Engineer: The target is an ArsR family transcriptional regulator from Halobacteria: MSNQLPLRPSIEHTPQSRSALVLGDEESTAVLESLAPETARKILSTLADRPATASDVADRVDTSVQNAHYHLSKLRDADLVTDAGTWYSSKGKEMTVYALTSNRLELRIGTGESATSTPTDRLRAPNSPSCNTTGD

The starting design is an 82-residue minibinder: SRYRPFFDRLSRQLDDDDIDSFLNLAEDAIREGYNADAVEELLAEQNEDAYQVFKGMSPEEKEAFLELIREFRDEEDERDDD

The two are predicted to dock like this:
Amino acid sequence: MSNQLPLRPSIEHTPQSRSALVLGDEESTAVLESLAPETARKILSTLADRPATASDVADRVDTSVQNAHYHLSKLRDADLVTDAGTWYSSKGKEMTVYALTSNRLELRIGTGESATSTPTDRLRAPNSPSCNTTGD
Amino acid sequence: SRYRPFFDRLSRQLDDDDIDSFLNLAEDAIREGYNADAVEELLAEQNEDAYQVFKGMSPEEKEAFLELIREFRDEEDERDDD
């Protein structure tokens, strides 16, 4: 068989679940910093449609390839993007294919028990759950 | 990854507009066949903050960074433009 370049083998990537991030942790800070630029968020939206190379992403987002590589690197370090495979250019150069690590990101403000429930439980005493029975 | 030291350095010291400007100027310089000294001079004229980051790199780091930009350009040139 003759060489088939460019070569774009099928990418089999299933997004994985990701545990919730707690706002204020170093991990959540890195994730939020990686998402702060509009370009980075556009890149994630592009990859939500399908896996893509940095060049494909750059074209769709209307930015330079080097800027796409910059943002993809930060998103990968934040574990929002992963290497899903390899495509080959018409000249045989390897091109990394990027995909979302997860299609869902959950952020929590605190643990829910120490930040919200404890003070609320103490403040609930004036309005007891039995206020209907108090028909005073 | 060999990109990480350079991108970490950029993100710690520059905002996104300065990073974009730096990367685009470096790509323009590579297209024109410029070396690291010429890139540094262009940055000094156009983006003082990016200039300080690039100037702070060792000669070996500057050359490694420009080689990464060449690889990105080669990737873009090999895209299906025809």

How does it sit?

Analyst: Every structure and binding outcome here is predicted, and none is measured. The binder uses helices 1, 2 and 5, mainly against the target helix running through Q66, H69 and Y70. Binder F7, I19, L23 and F72 supply hydrophobic contacts, while D20 and N24 add hydrogen bonds. The end of helix 5 reaches the target strands around S89 and K93.

Engineer: The first round makes binder mutations D20E and D82Q. D20 hydrogen-bonds to target N67, and D82 has no steady contact. Do they make the association less stable?

Analyst: No, the predicted association becomes more stable, so this is now the working design. E20 rests against target N67 and hydrogen-bonds to H71, while Q82 stays free. Binder D16 gains a hydrogen bond to target Y70 and a salt bridge with K74, though binder S11 loosens from Y70. Glutamate's extra reach may help, but the mutations aren't tested separately.

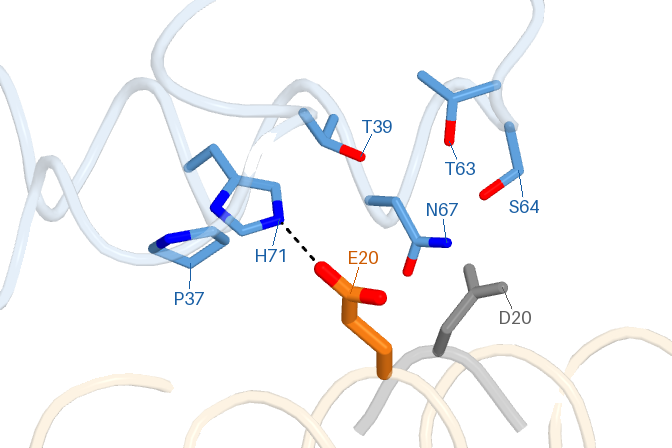
D20E near target N67 and H71, with the old side chain gray, the new one orange and target residues blue. Here and below, any dashes link polar atoms that lie close in one sampled model; a bond that most other predictions lack is treated as absent in the text.

Engineer: Can I order E71R with Q82R without worrying about losing binding? Binder E71 has a backbone hydrogen bond with target K93, and Q82 has no steady partner.

Analyst: No, binding likely drops, and the working design stays. The variant has no reliable placement, so its contacts are unknown. Added positive charge near target K93 could be unfavorable.

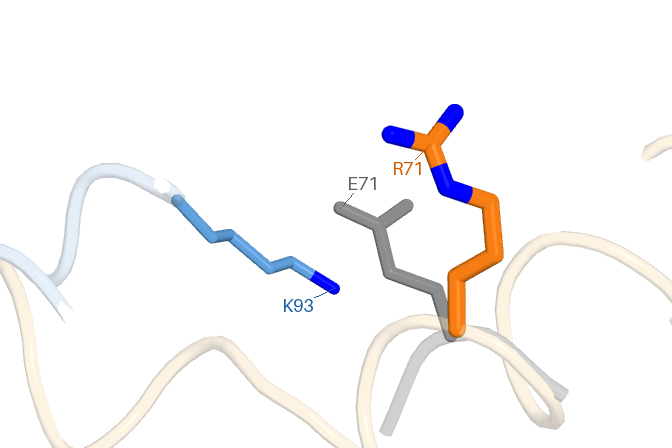
E71R beside target K93, overlaid on the earlier pose.

Engineer: Binder S11 grazes target Y70, and binder D16 engages P37, Y70 and K74. Would S11W with D16G give me a better binder?

Analyst: No, a much worse one is predicted, with no trustworthy pose. Glycine removes the side chain that pairs with target K74 and can loosen a helix, while tryptophan may crowd target Y70. Either could be responsible.

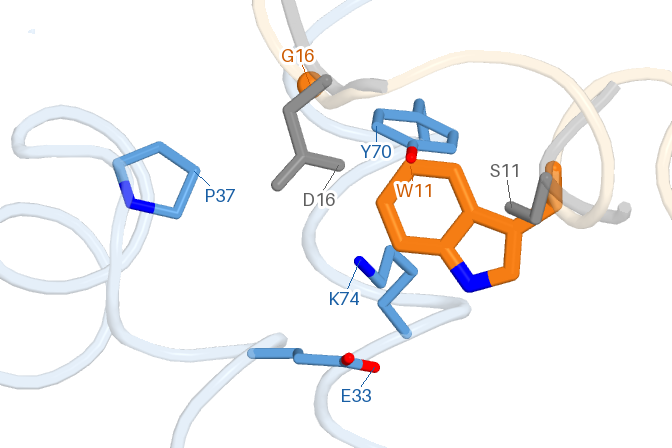
D16G and S11W near target P37, Y70 and K74, overlaid on the earlier pose.

Engineer: Suppose E71Q, E76R and E78W were present. Binder E71 meets target K93, E76 lies against V65, and E78 hydrogen-bonds to S89 and touches K91. Would the binder be poorer?

Analyst: Yes, far poorer in the prediction, and its position is uncertain. Helix 5 loses acidic side chains near target lysines, which plausibly spoils the charge match. Tryptophan may also be too bulky beside target S89.

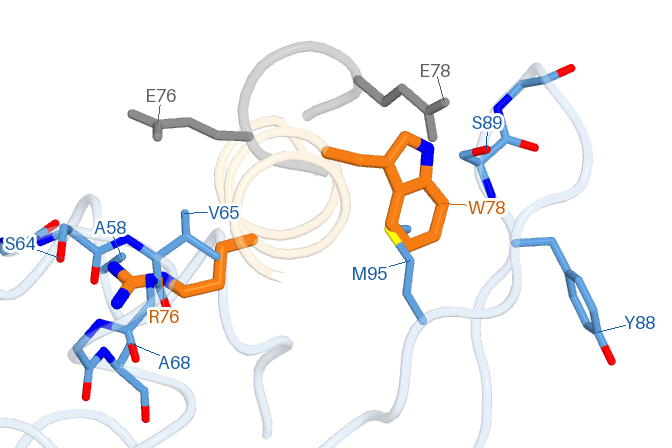
E78W and E76R near target V65, S89 and M95, overlaid on the earlier pose.

Engineer: Explain what F7S, E27N and Q82Y do. Binder F7 nestles against target H69, Y70 and S73, E27 touches Q66, and Q82 is free.

Analyst: They are predicted to impair binding severely, leaving no dependable pose. Serine cannot cover the surface a phenyl ring does, so F7S is my main suspect, although the other mutations may contribute.

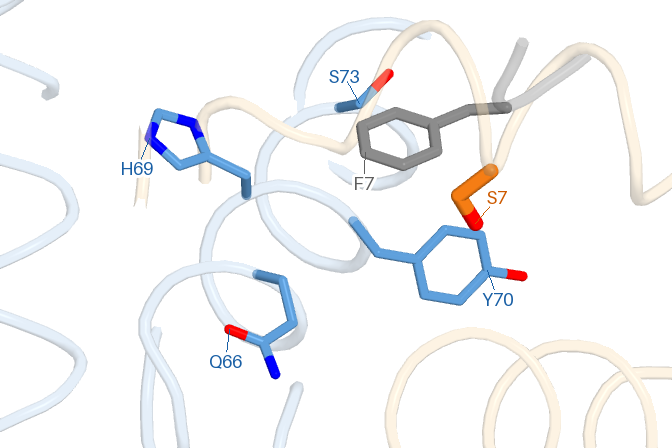
F7S beside target H69, Y70 and S73, overlaid on the earlier pose.

Engineer: Assess whether F7G with D81T damages binding. Binder F7 has those same partners, and D81 has no lasting contact.

Analyst: It does; predicted binding suffers badly, and the placement is unreliable. Since D81 contributes no steady contact, this strengthens the inference that the F7 ring matters. Glycine could also weaken helix 1.

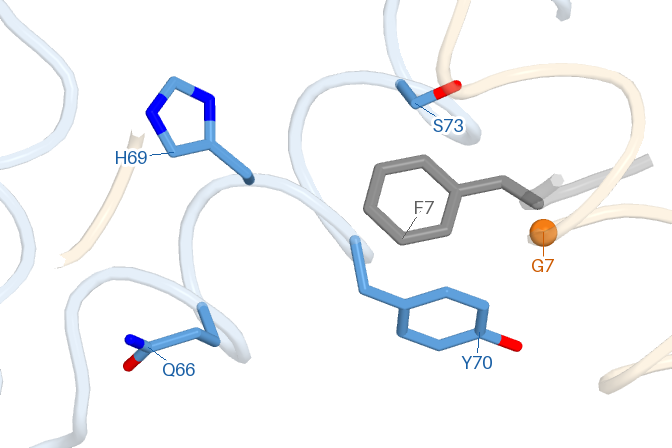
F7G beside target H69, Y70 and S73.

Engineer: Binder F72 sits against target V65, Q66 and H69. Binder R79 touches S55 and forms salt bridges with D56 and D59. Do F72N and R79Y make the association less stable?

Analyst: Yes, much less stable as modelled, with no clear pose. Asparagine replaces a broad hydrophobic surface with a small polar one, and tyrosine cannot form salt bridges. This round can't separate those effects.

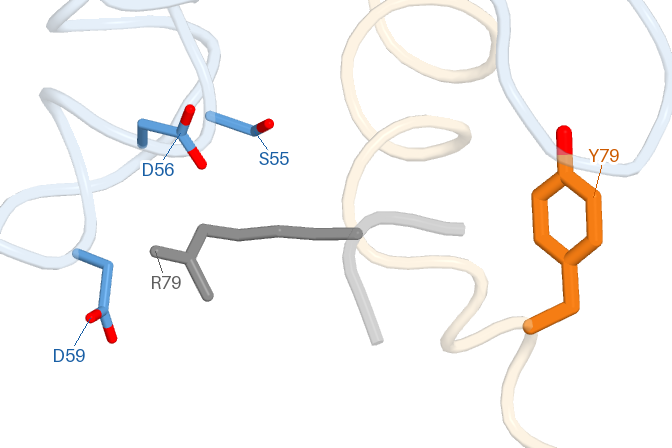
R79Y near target S55, D56 and D59, overlaid on the earlier pose.

Engineer: Can I order I19V, A64F and R79A without worrying about losing binding? Binder I19 leans on target Y70, A64 has no steady contact, and R79 pairs with D56 and D59.

Analyst: Yes, binding should improve, and this becomes the working design. V19 keeps the contact with target Y70, F64 has no steady partner, and A79 just brushes target S55. Binder R4 now touches target D77, and binder S11 returns to Y70. The contacts don't clearly explain the gain. The R79 salt bridges appear dispensable here, which casts more suspicion on F72N in the previous round.

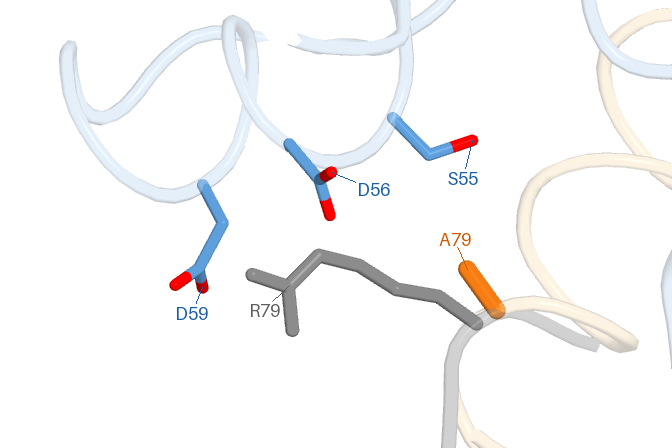
R79A near target S55, D56 and D59.

Engineer: Binder N24 hydrogen-bonds to target S64 and Q66, and binder F72 rests on Q66 and H69. Would N24D with F72L give me a better binder?

Analyst: No, the prediction is a worse binder, so neither is kept. L72 retains both partners, but D24 loses its hydrogen bonds and only skims target S64 and N67. Binder E78 also loses packing against target S89. Aspartate lacks asparagine's hydrogen-bond donor, which may explain the drop, though the smaller leucine could contribute.

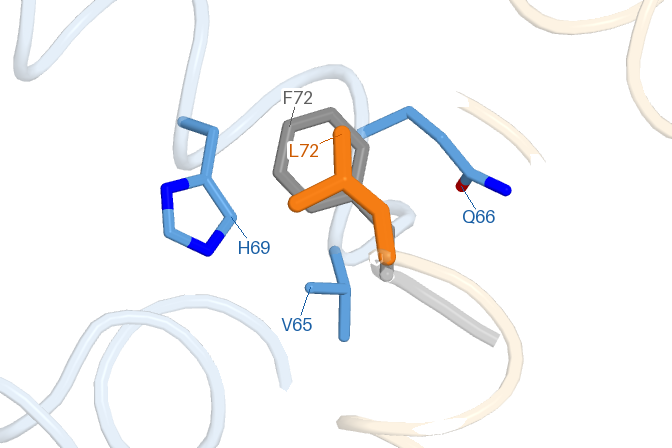
F72L beside target V65, Q66 and H69.

Engineer: Suppose we had V19N, E76Y and Q82N. Binder V19 touches target Y70, E76 touches V65, and Q82 lightly brushes target R8, S89 and S90. Would the binder be poorer?

Analyst: Yes, it is expected to be far poorer, and no pose is convincing. Asparagine probably suits the contact with target Y70 less than valine does, and tyrosine may crowd target V65.

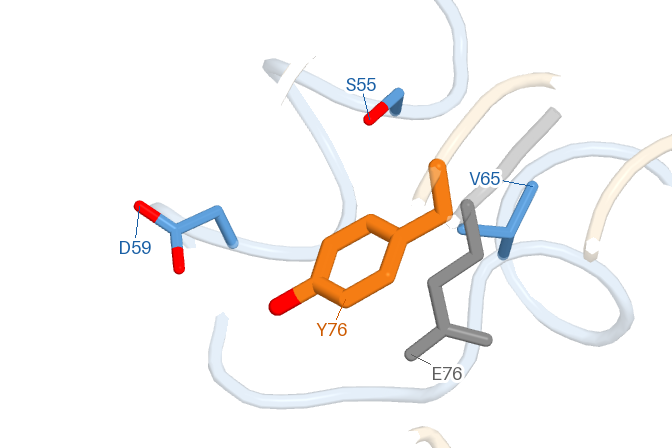
E76Y near target S55, D59 and V65.

Engineer: Explain what F7Y and E78L do. Binder F7 contacts target H69, Y70 and S73. Binder E78 hydrogen-bonds to S89 and lies along K91 and K93.

Analyst: They sharply impair predicted binding, and the pose is in doubt. Leucine offers neither a side-chain hydrogen bond nor a negative charge near the target lysines. Tyrosine keeps the ring, but its hydroxyl may not fit.

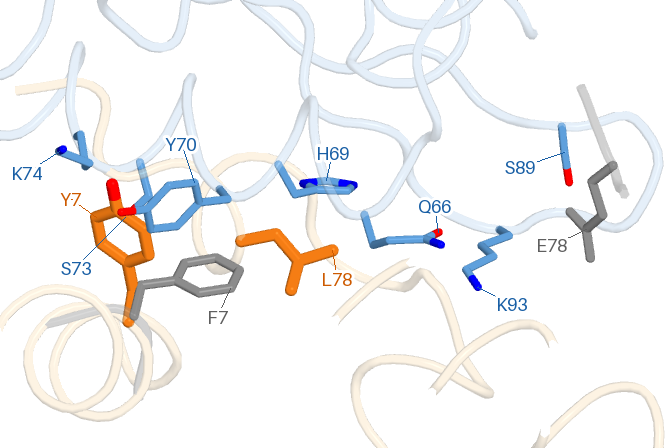
E78L and F7Y near target H69, Y70, S89 and K93, overlaid on the earlier pose.

Engineer: Assess whether F7V, E78R and Q82I damage binding. Binder F7 and E78 hold the contacts just described, and Q82 grazes the target around S89.

Analyst: They do; computed binding falls steeply, without a credible pose. Valine is hydrophobic but probably too short to replace the ring, and arginine would bring positive charge toward target K91 and K93.

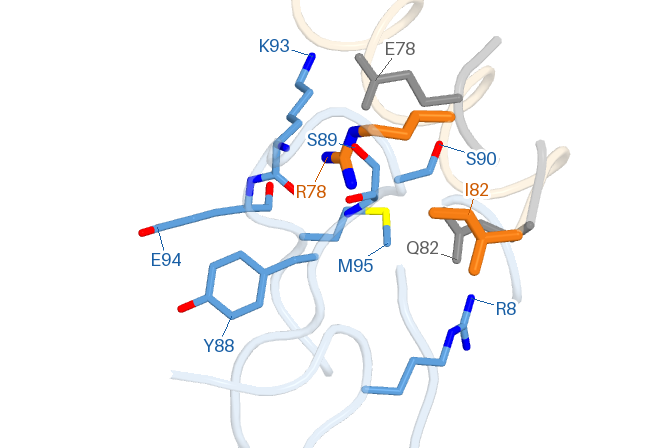
E78R and Q82I near target R8, S89 and K93, overlaid on the earlier pose.

Engineer: Binder D8 sits near the like-charged target D77, L23 lies against Q66 and Y70, and E78 bonds to S89. Do D8S, L23E and E78H make the association less stable?

Analyst: Yes, it is predicted to be far less stable, with the placement unresolved. Serine should ease the repulsion, but any benefit seems outweighed by putting a charge into binder L23's hydrophobic contact, losing the acid at 78, or both.

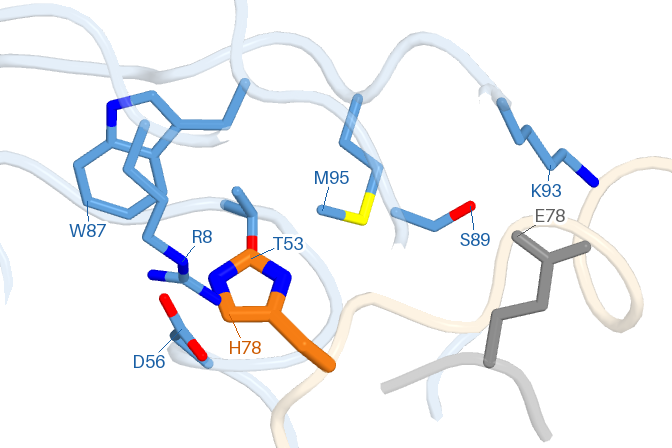
E78H near target S89, K93 and M95, overlaid on the earlier pose.

Engineer: Can I order V19M, E27A and F72Y without worrying about losing binding? Binder V19 touches target Y70, E27 touches Q66, and F72 touches Q66 and H69.

Analyst: No, binding likely drops a long way, and no pose can be trusted. Methionine and tyrosine may overfill snug sites, while alanine probably gives up contact with target Q66. The culprit is unclear.

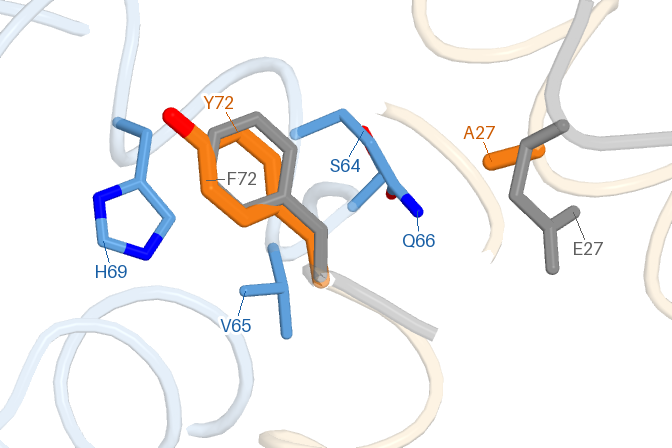
F72Y and E27A near target V65, Q66 and H69.

Engineer: Binder D8 still faces target D77, and binder D80 has no steady contact now. Would D8R with D80A give me a better binder?

Analyst: Yes, a better binder is predicted, and it becomes the working design. Binder R8 forms a salt bridge with target D77, while A80 stays free. Binder S11 gains a hydrogen bond to target Y70. Binder R4 now packs against target R76 rather than D77, despite the like charge. Turning repulsion into attraction is the likeliest explanation, although D80A comes along too.

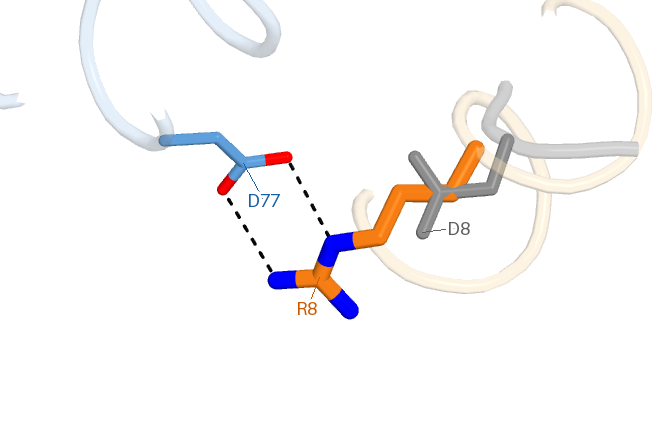
D8R beside target D77.

Engineer: Suppose R4A and I69Q were present. Binder R4 lies against target R76 while making a salt bridge with D77, and I69 hardly reaches Q66. Would the binder be poorer?

Analyst: Yes, much poorer by prediction, so both are dropped. The pose shifts, with A4 only grazing target S73 and Q69 grazing Q66. Binder D16 loses packing on target Y70, N24 its hydrogen bond to Q66, and E78 its contact with K91. R4 may anchor helix 1, or replacing isoleucine may disturb the binder's own packing.

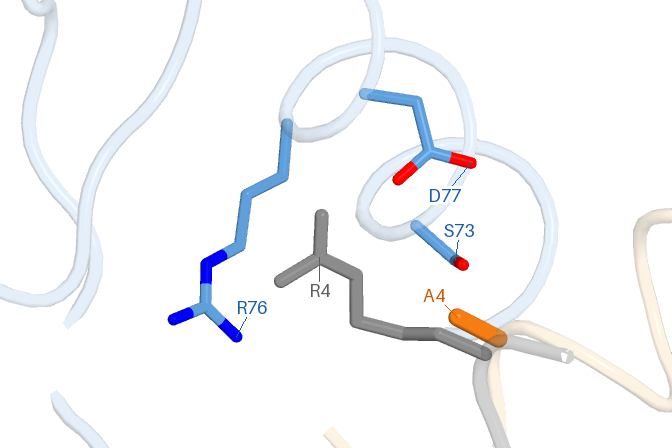
R4A near target S73, R76 and D77.

Engineer: Which design is best overall?

Analyst: The one from round 15, carrying D8R, I19V, D20E, A64F, R79A, D80A and D82Q. It is predicted to bind far better than the start, with a confidently modelled interface: SRYRPFFRRLSRQLDDDDVESFLNLAEDAIREGYNADAVEELLAEQNEDAYQVFKGMSPEEKEFFLELIREFRDEEDEAADQ

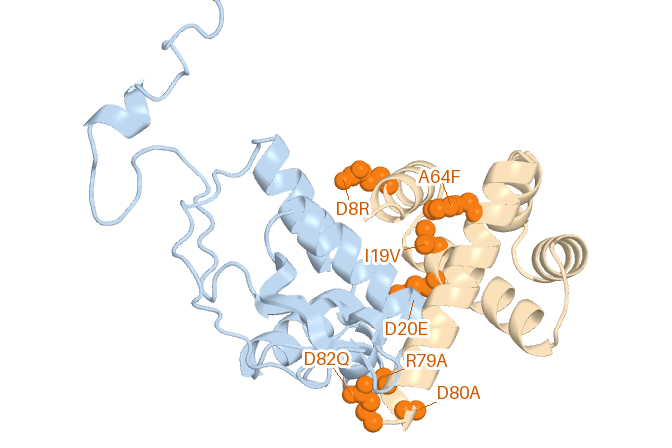
The whole final complex, with the target pale blue, the binder pale orange and side chains that differ from the start as orange spheres.

Engineer: What does this target want from a binder?

Analyst: The predictions favor hydrophobic cover over target Q66, H69 and Y70: phenylalanine at binder 7 and 72, leucine at 23, and a compact branched residue at 19.

Around that, they favor matched polar side chains. Binder R4 and R8 pair with target D77, and binder D16 with K74. Binder E20 hydrogen-bonds to target H71, N24 to S64 and Q66, E75 to H69, and E78 to S89 beside the target lysines. The salt bridges from binder 79 appear optional.

They argue against an acid facing target D77, replacing either phenylalanine, making 19 or 23 polar, and giving up the acid at 78. Every round changes several residues, so each preference remains an inference.